# Tuning a nanobody against a HicA toxin

The target is a HicA family toxin from a type II toxin-antitoxin system of Desulfosarcina, or possibly one domain of it.

Target sequence: MLSTKWFSPTVKPVRRCRSETLSSSNCPLRSSMSVKRRDLVRYMEQHDFYLLREGANHAIYTNGTKIIPVKRHRQFDRITANELCKQAGIKPKF

Starting nanobody (VHH): QVQLQESGGGLVQAGGSLRLSCAASGNIRSIKVMGWYRQAPGKEREFVAAITKNGETVYADSVKGRFTISRDNAKNTVYLQMNSLKPEDTAVYYCASFRRKYWGQGTQVTVSS

The predicted pose of the binder on its target:
């Protein structure tokens, strides 16, 4: 029985780049991956953000000057994560 | 050390207004975010509102649209304007800082029906 034709290789695209090693340099193909909430929050915390309070639908983070609501999802698409970084005034890297 | 001193509490009829003040003194350069909590008898202390150094604000859903937090950086004072007060707003209101948590002693607000 034909279930699926040439339909897609795995959803986790290849992370391998021209630099075959486990280097810290980022792969250009990372743009197709979702961003885990903990990685986004860790990046914000590296830039002096901390949890101000939990809300029903958001956790509220601040660096003392900006307030950034972060939805309670476990994952974000890359565009959403990078827009959050821009709102926070930190370099988008996702 | 930081000291926070609240004022402006009292008794008010439902639908009325009160304005609370919180003056900060001491080593206040470390204080960037200030705000308010409240505690009703027999309940846990709950968040009401906070304001950042640049005037950005966040509110609990239960007070949104009725309460307004503001800040006068020259006086190192934060205000809570409470409008359209309800009996369920009856509580001790505490001024607080964030990250380094400092608390005031609290001011009683009583809203009669």
């Amino acid at each position: 029985m034909l279930s699926t034709k040439w339909f897609s290789p795995t959803v986790k695209p290849v992370r391998r780049c021209r630099s075959e090693t486990l280097s810290s340099s980022n792969c250009p193909l990372r743009s197709s991956m979702s961003v885990k909430r903990r990685d986004l929050v860790r990046y914000m915390e590296q830039h002096d953000f901390y949890l101000l309070r939990e809300g029903a639908n958001h956790a509220i983070y601040t660096n003392g000057t900006k307030i950034i609501p972060v939805k309670r999802h476990r994952q974000f698409d890359r565009i959403t994560a990078n827009e959050l970084c821009k709102q926070a005034g930190i370099k988008p890297k996702f | 050390q930081v000291q926070l001193q609240e004022s402006g509490g009292g008794l008010v009829q439902a639908g009325g207004s009160l304005r609370l003040s919180c003056a900060a003194s001491g080593n206040i350069r470390s204080i960037k975010v200030m705000g308010w909590y409240r505690q009703a008898p027999g309940k846990e202390r709950e968040f009401v509102a906070a304001i950042t150094k640049n005037g950005e604000t966040v509110y609990a859903d239960s007070v949104k649209g009725r309460f307004t937090i503001s800040r006068d950086n020259a006086k190192n004072t934060v205000y809570l304007q409470m409008n359209s007060l309800k009996p369920e707003d009856t509580a001790v209101y505490y001024c607080a800082s964030f990250r380094r948590k400092y608390w005031g002693q609290g001011t009683q607000v009583t809203v009669s029906s």

The target site comprises strand residues Y50, L52, R53, I60, T62 and I67, and loop residues G64, T65 and K66. Numbering is sequential along each chain, not by an antibody scheme.

All structures and binding outcomes here are computed rather than measured. Mutations are always in the binder, and each mutant is built on and compared with the reference, the best design so far.

## 1. K53I/R100P

Q: K53 in CDR2 makes a backbone-to-backbone hydrogen bond with target G64, while R100 in CDR3 has no steady contact. Should K53I/R100P go into affinity maturation?

A: Yes; it is predicted to boost binding and becomes the reference. I53 keeps the backbone bond and P100 stays off the target, so contacts do not explain the gain, and neither mutation can be credited alone.

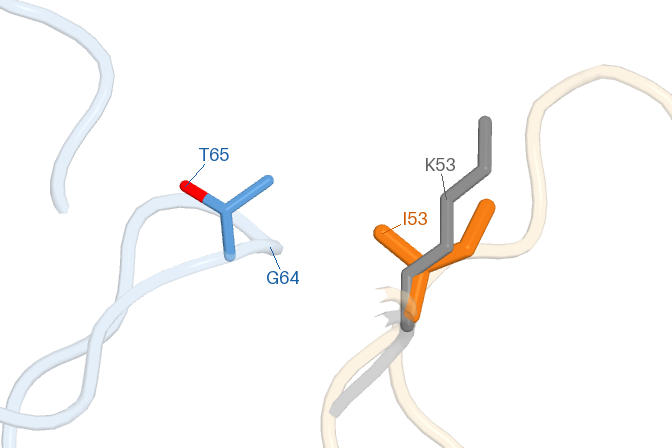
K53I beside target G64 and T65, with the old side chain gray, the new one orange and target residues blue. Each close-up shows one of several predicted models, with close polar atoms joined by dashes; only those that persist from model to model count as bonds in the text.

## 2. R99P

Q: R99 in CDR3 rests against target Y50. Does R99P enhance binding?

A: No, it reduces predicted binding. P99 still touches Y50, and binder F98 gains a backbone hydrogen bond to that tyrosine. Arginine's long, positively charged side chain may suit the aromatic ring better.

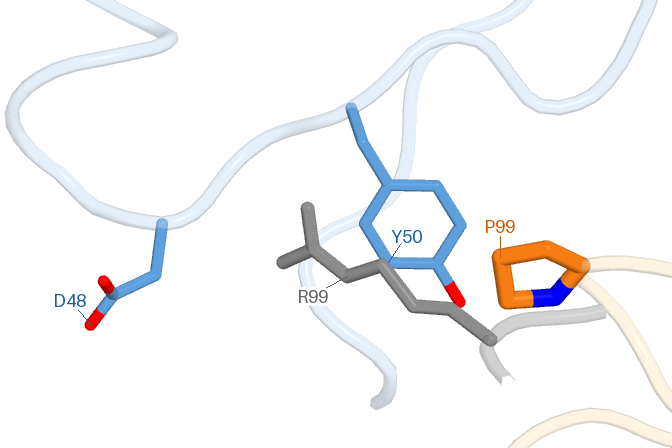
R99P with target D48 and Y50.

## 3. T52Y

Q: T52 in CDR2 nestles against target G64, T65 and I67 and hydrogen-bonds to the T65 backbone. Say we engineer in T52Y: gain, loss or no real change?

A: A large predicted loss, with no reliable binding arrangement. Tyrosine is probably too bulky here, and its hydroxyl sits too far out to replace threonine's.

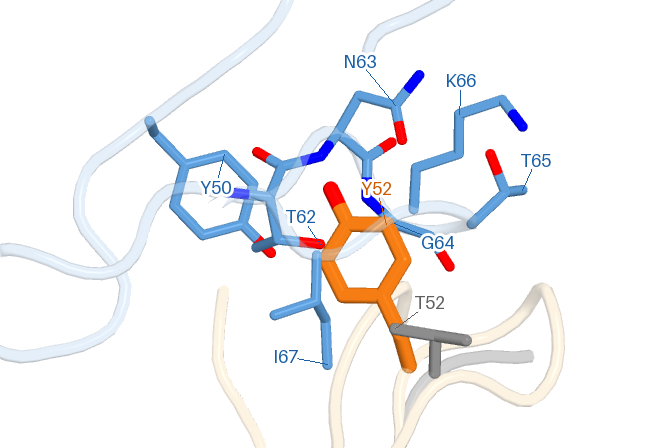
T52Y laid onto the earlier design's pose, with target Y50 and T62 through I67.

## 4. I53T

Q: Binder I53 bonds to target G64 backbone to backbone. Is I53T worth taking forward?

A: It is optional; predicted binding is about the same, and the reference stays. T53 keeps that bond and adds another to the G64 backbone, while binder V58 loses touch with target I67. These changes may offset each other.

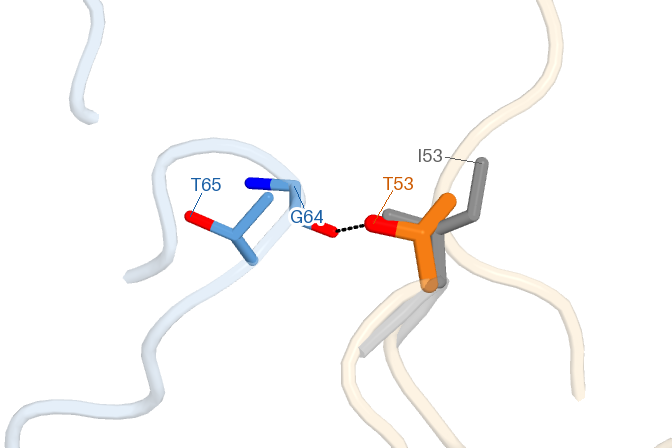
I53T with target G64 and T65.

## 5. I53L/E56S/R99M

Q: Binder I53 bonds to target G64, E56 in CDR2 touches target K66 and bonds to the I67 backbone, and R99 meets target Y50. Does I53L/E56S/R99M enhance binding?

A: No, predicted binding falls. L53 and M99 keep their partners, and V58 gains contact with target L52 and R53. S56 touches I67 but loses the hydrogen bond and K66. Shortening the glutamate may be costly, though replacing R99 could also be responsible.

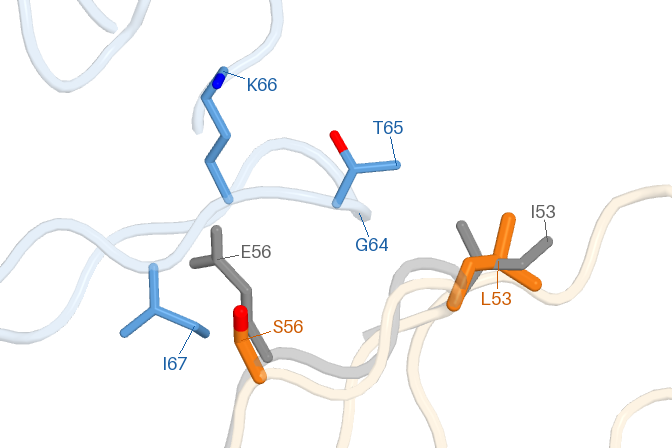
E56S and I53L with target G64, T65, K66 and I67.

## 6. T52L/F98S/R99S

Q: Binder T52 grips the target loop, while F98 and R99 in CDR3 cover target L52 and Y50. Say we introduce T52L/F98S/R99S: gain, loss or no real change?

A: A large predicted loss, leaving the complex uncertain. Leucine lacks threonine's hydroxyl, and the serines offer little surface to the target's hydrophobic side chains. Any of these could contribute.

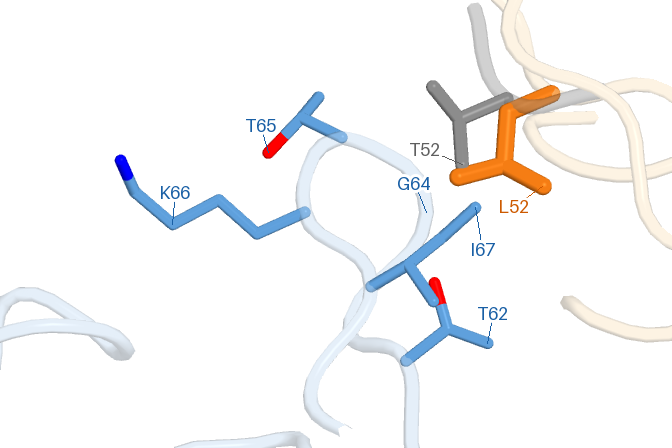
T52L with target T62, G64, T65, K66 and I67.

## 7. K32N/T52Y

Q: K32 in CDR1 lies against target G64, and binder T52 bonds to the target's T65 backbone. Should K32N/T52Y go into affinity maturation?

A: No; it is predicted to undermine binding severely, and no dependable pose emerges. T52Y does this alone, so we learn only that K32N does not rescue it.

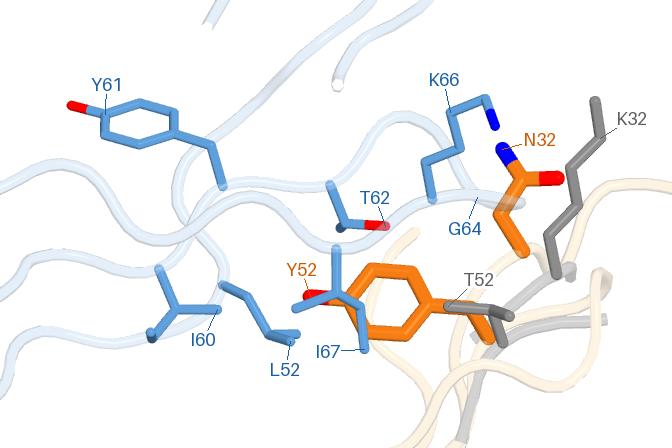
T52Y and K32N laid onto the earlier design's pose, with target L52, I60, Y61, T62, G64, K66 and I67.

## 8. R99Y

Q: Binder R99 leans on target Y50. Does R99Y enhance binding?

A: No, predicted binding drops sharply. Y99 still touches Y50, so contact alone does not explain the drop. Both tyrosine and proline remove a positive charge, which may be what this spot favors.

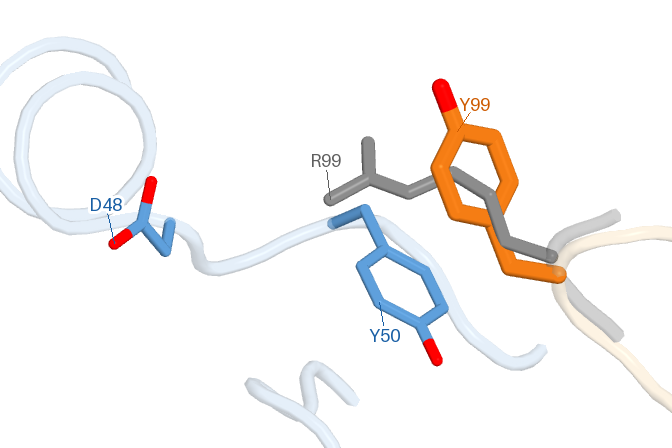
R99Y with target D48 and Y50.

## 9. N54L/V58Y/R99N

Q: In CDR2, N54 touches target T65 and V58 touches target I67, while R99 in CDR3 meets target Y50. Say we build N54L/V58Y/R99N: gain, loss or no real change?

A: A predicted loss. L54 and N99 keep their partners, and Y58 spreads across target R53, I60 and I67. Losing R99 may outweigh the broader contact, but the effects are not separated.

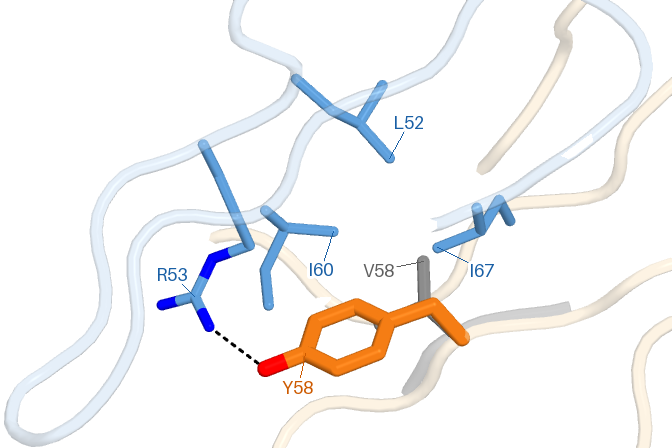
V58Y with target L52, R53, I60 and I67.

## 10. N54A

Q: Binder N54 sits against target T65. Is N54A worth taking forward?

A: Yes; it is predicted to strengthen binding and becomes the reference. A54 still touches T65. A methyl group may supply that contact without the cost of drawing a polar amide out of water.

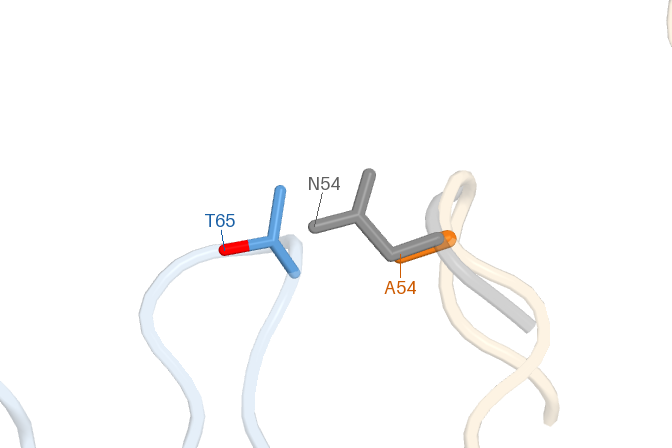
N54A with target T65.

## 11. K32R/V33I

Q: K32 and V33 in CDR1 both touch target G64. Does K32R/V33I enhance binding?

A: No, it reduces predicted binding. Both keep G64, R32 adds a hydrogen bond to target T65, and I33 reaches target L52 and T62. However, binder I53 loses its backbone bond to G64, suggesting that the larger side chains nudge CDR2 out of position.

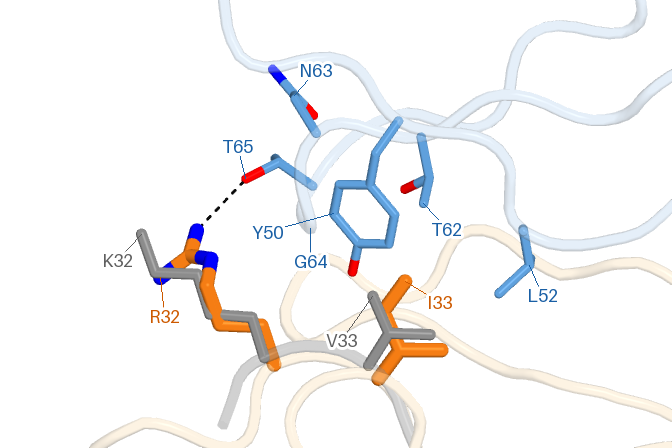
V33I and K32R with target Y50, L52, T62, N63, G64 and T65.

## 12. V33I/A50P/I53R

Q: Binder V33 touches target G64, A50 in CDR2 grazes target L52, and I53 bonds to the G64 backbone. Say we introduce V33I/A50P/I53R: gain, loss or no real change?

A: A large predicted loss. I33 adds target T62, and P50 presses against target L52 and I67. But the binder's new R53 has no steady contact, A54 leaves target T65, and E56 no longer rests against I67. CDR2 seems to shift, perhaps through crowding or proline's backbone constraint.

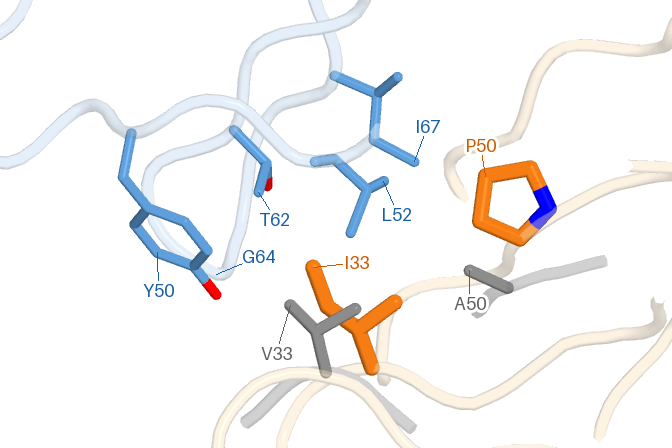
V33I and A50P with target Y50, L52, T62, G64 and I67.

## 13. K32S/I53L/R99G

Q: Binder K32 and I53 meet target G64, and R99 meets target Y50. Should K32S/I53L/R99G go into affinity maturation?

A: No; predicted binding is far weaker, and the binder cannot be placed reliably. L53 keeps its backbone bond in mutant 5, so trimming K32 and R99 is the likelier cause, though this is untested.

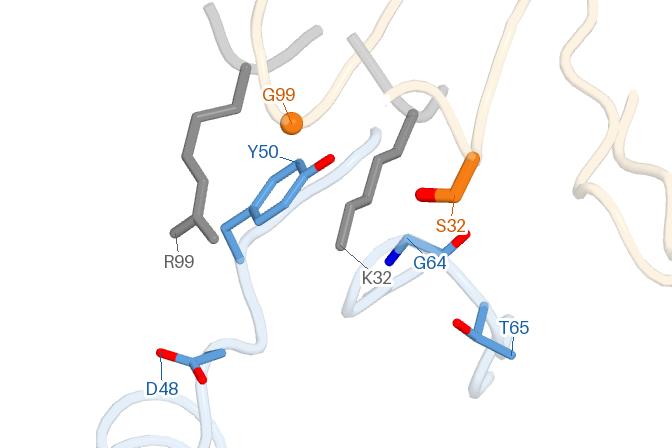
K32S and R99G with target D48, Y50, G64 and T65.

## 14. S30N/V58D/K101G

Q: Binder V58 touches target I60 and I67, while S30 in CDR1 and K101 in CDR3 have no steady contact. Does S30N/V58D/K101G enhance binding?

A: Yes, it enhances predicted binding and becomes the reference. D58 keeps I60 and I67 and forms a salt bridge with target R53, to which binder Y59 gains a backbone hydrogen bond. N30 and G101 remain off the target. The charge pairing is the likeliest reason, although V58D is not tested alone.

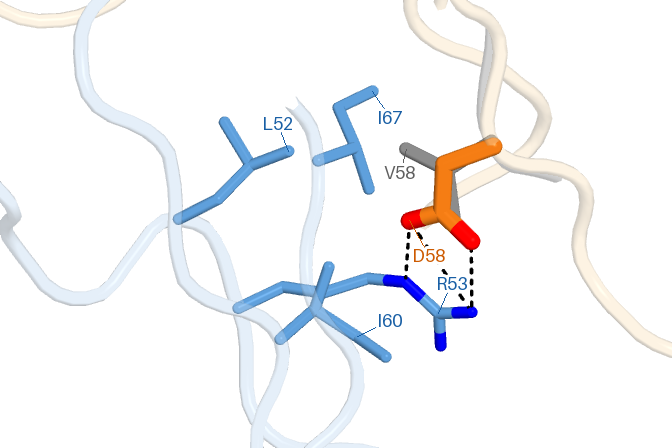
V58D with target L52, R53, I60 and I67.

## 15. R29E/A54G/P100D

Q: Binder A54 touches target T65, while R29 in CDR1 and P100 have no steady contact. Say we build R29E/A54G/P100D: gain, loss or no real change?

A: A predicted loss. G54 only brushes target G64 and T65, and E29 and D100 gain no steady partners. Losing the methyl group may matter, as may added flexibility or negative charge.

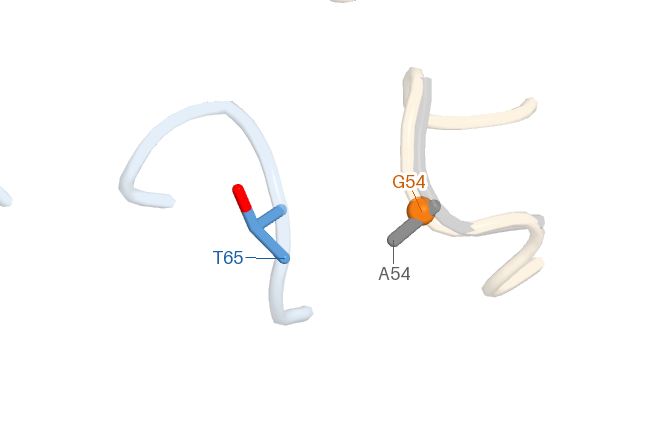
A54G with target T65.

## 16. V33W/Y59E

Q: Binder V33 touches target G64, and Y59 in CDR2 bonds through its backbone to target R53. Is V33W/Y59E worth taking forward?

A: No; it is predicted to weaken binding greatly, with no trustworthy pose. Tryptophan probably overfills the space beside G64. Glutamate could in principle keep a backbone bond, but its effect is not isolated.

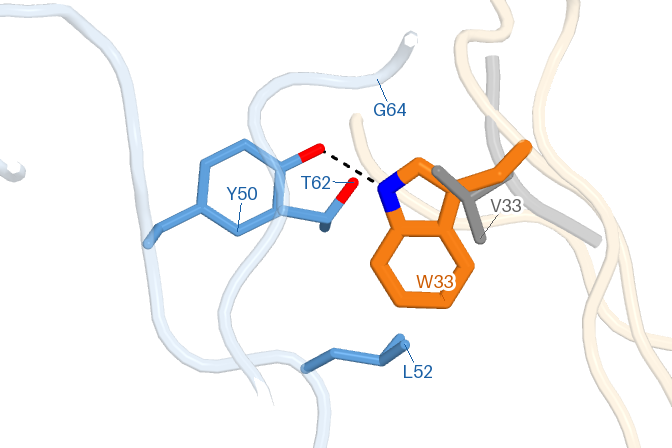
V33W with target Y50, L52, T62 and G64.

## What this target wants

The best design is mutant 14, carrying S30N/K53I/N54A/V58D/R100P/K101G. Its modelled interface is confident, and its predicted binding is far better than the starting nanobody's.

Final sequence: QVQLQESGGGLVQAGGSLRLSCAASGNIRNIKVMGWYRQAPGKEREFVAAITIAGETDYADSVKGRFTISRDNAKNTVYLQMNSLKPEDTAVYYCASFRPGYWGQGTQVTVSS

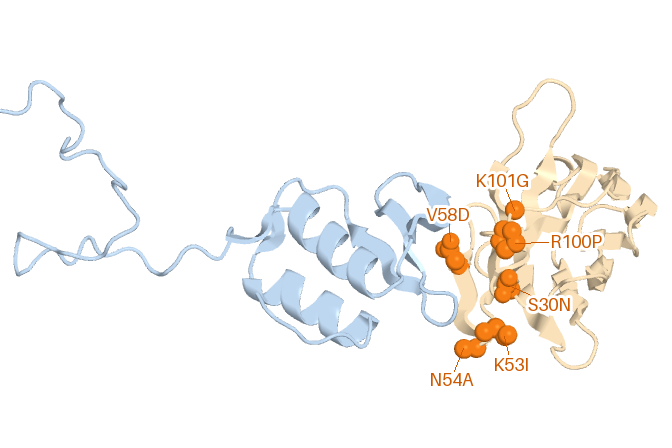
The final complex, with the target pale blue, the binder pale orange and side chains that differ from the start as orange spheres.

The predictions favor a close CDR2 fit against the target's G64 to I67 stretch. On the binder, that means a small hydrogen-bonding threonine at 52, isoleucine or threonine at 53 with its backbone bond intact, alanine at 54, and probably glutamate at 56. Aspartate at 58 appears to suit target R53, which also meets binder Y59 and framework F47. CDR3 fares best with F98 against target L52 and R99 against target Y50, and CDR1 with K32 and V33 beside target G64.

The predictions argue against bulk at binder position 52 and probably 33, and against replacing R99, since every mutant that does so fares worse. Extra contacts do not appear to pay when they come at the expense of CDR2's hold on the target loop.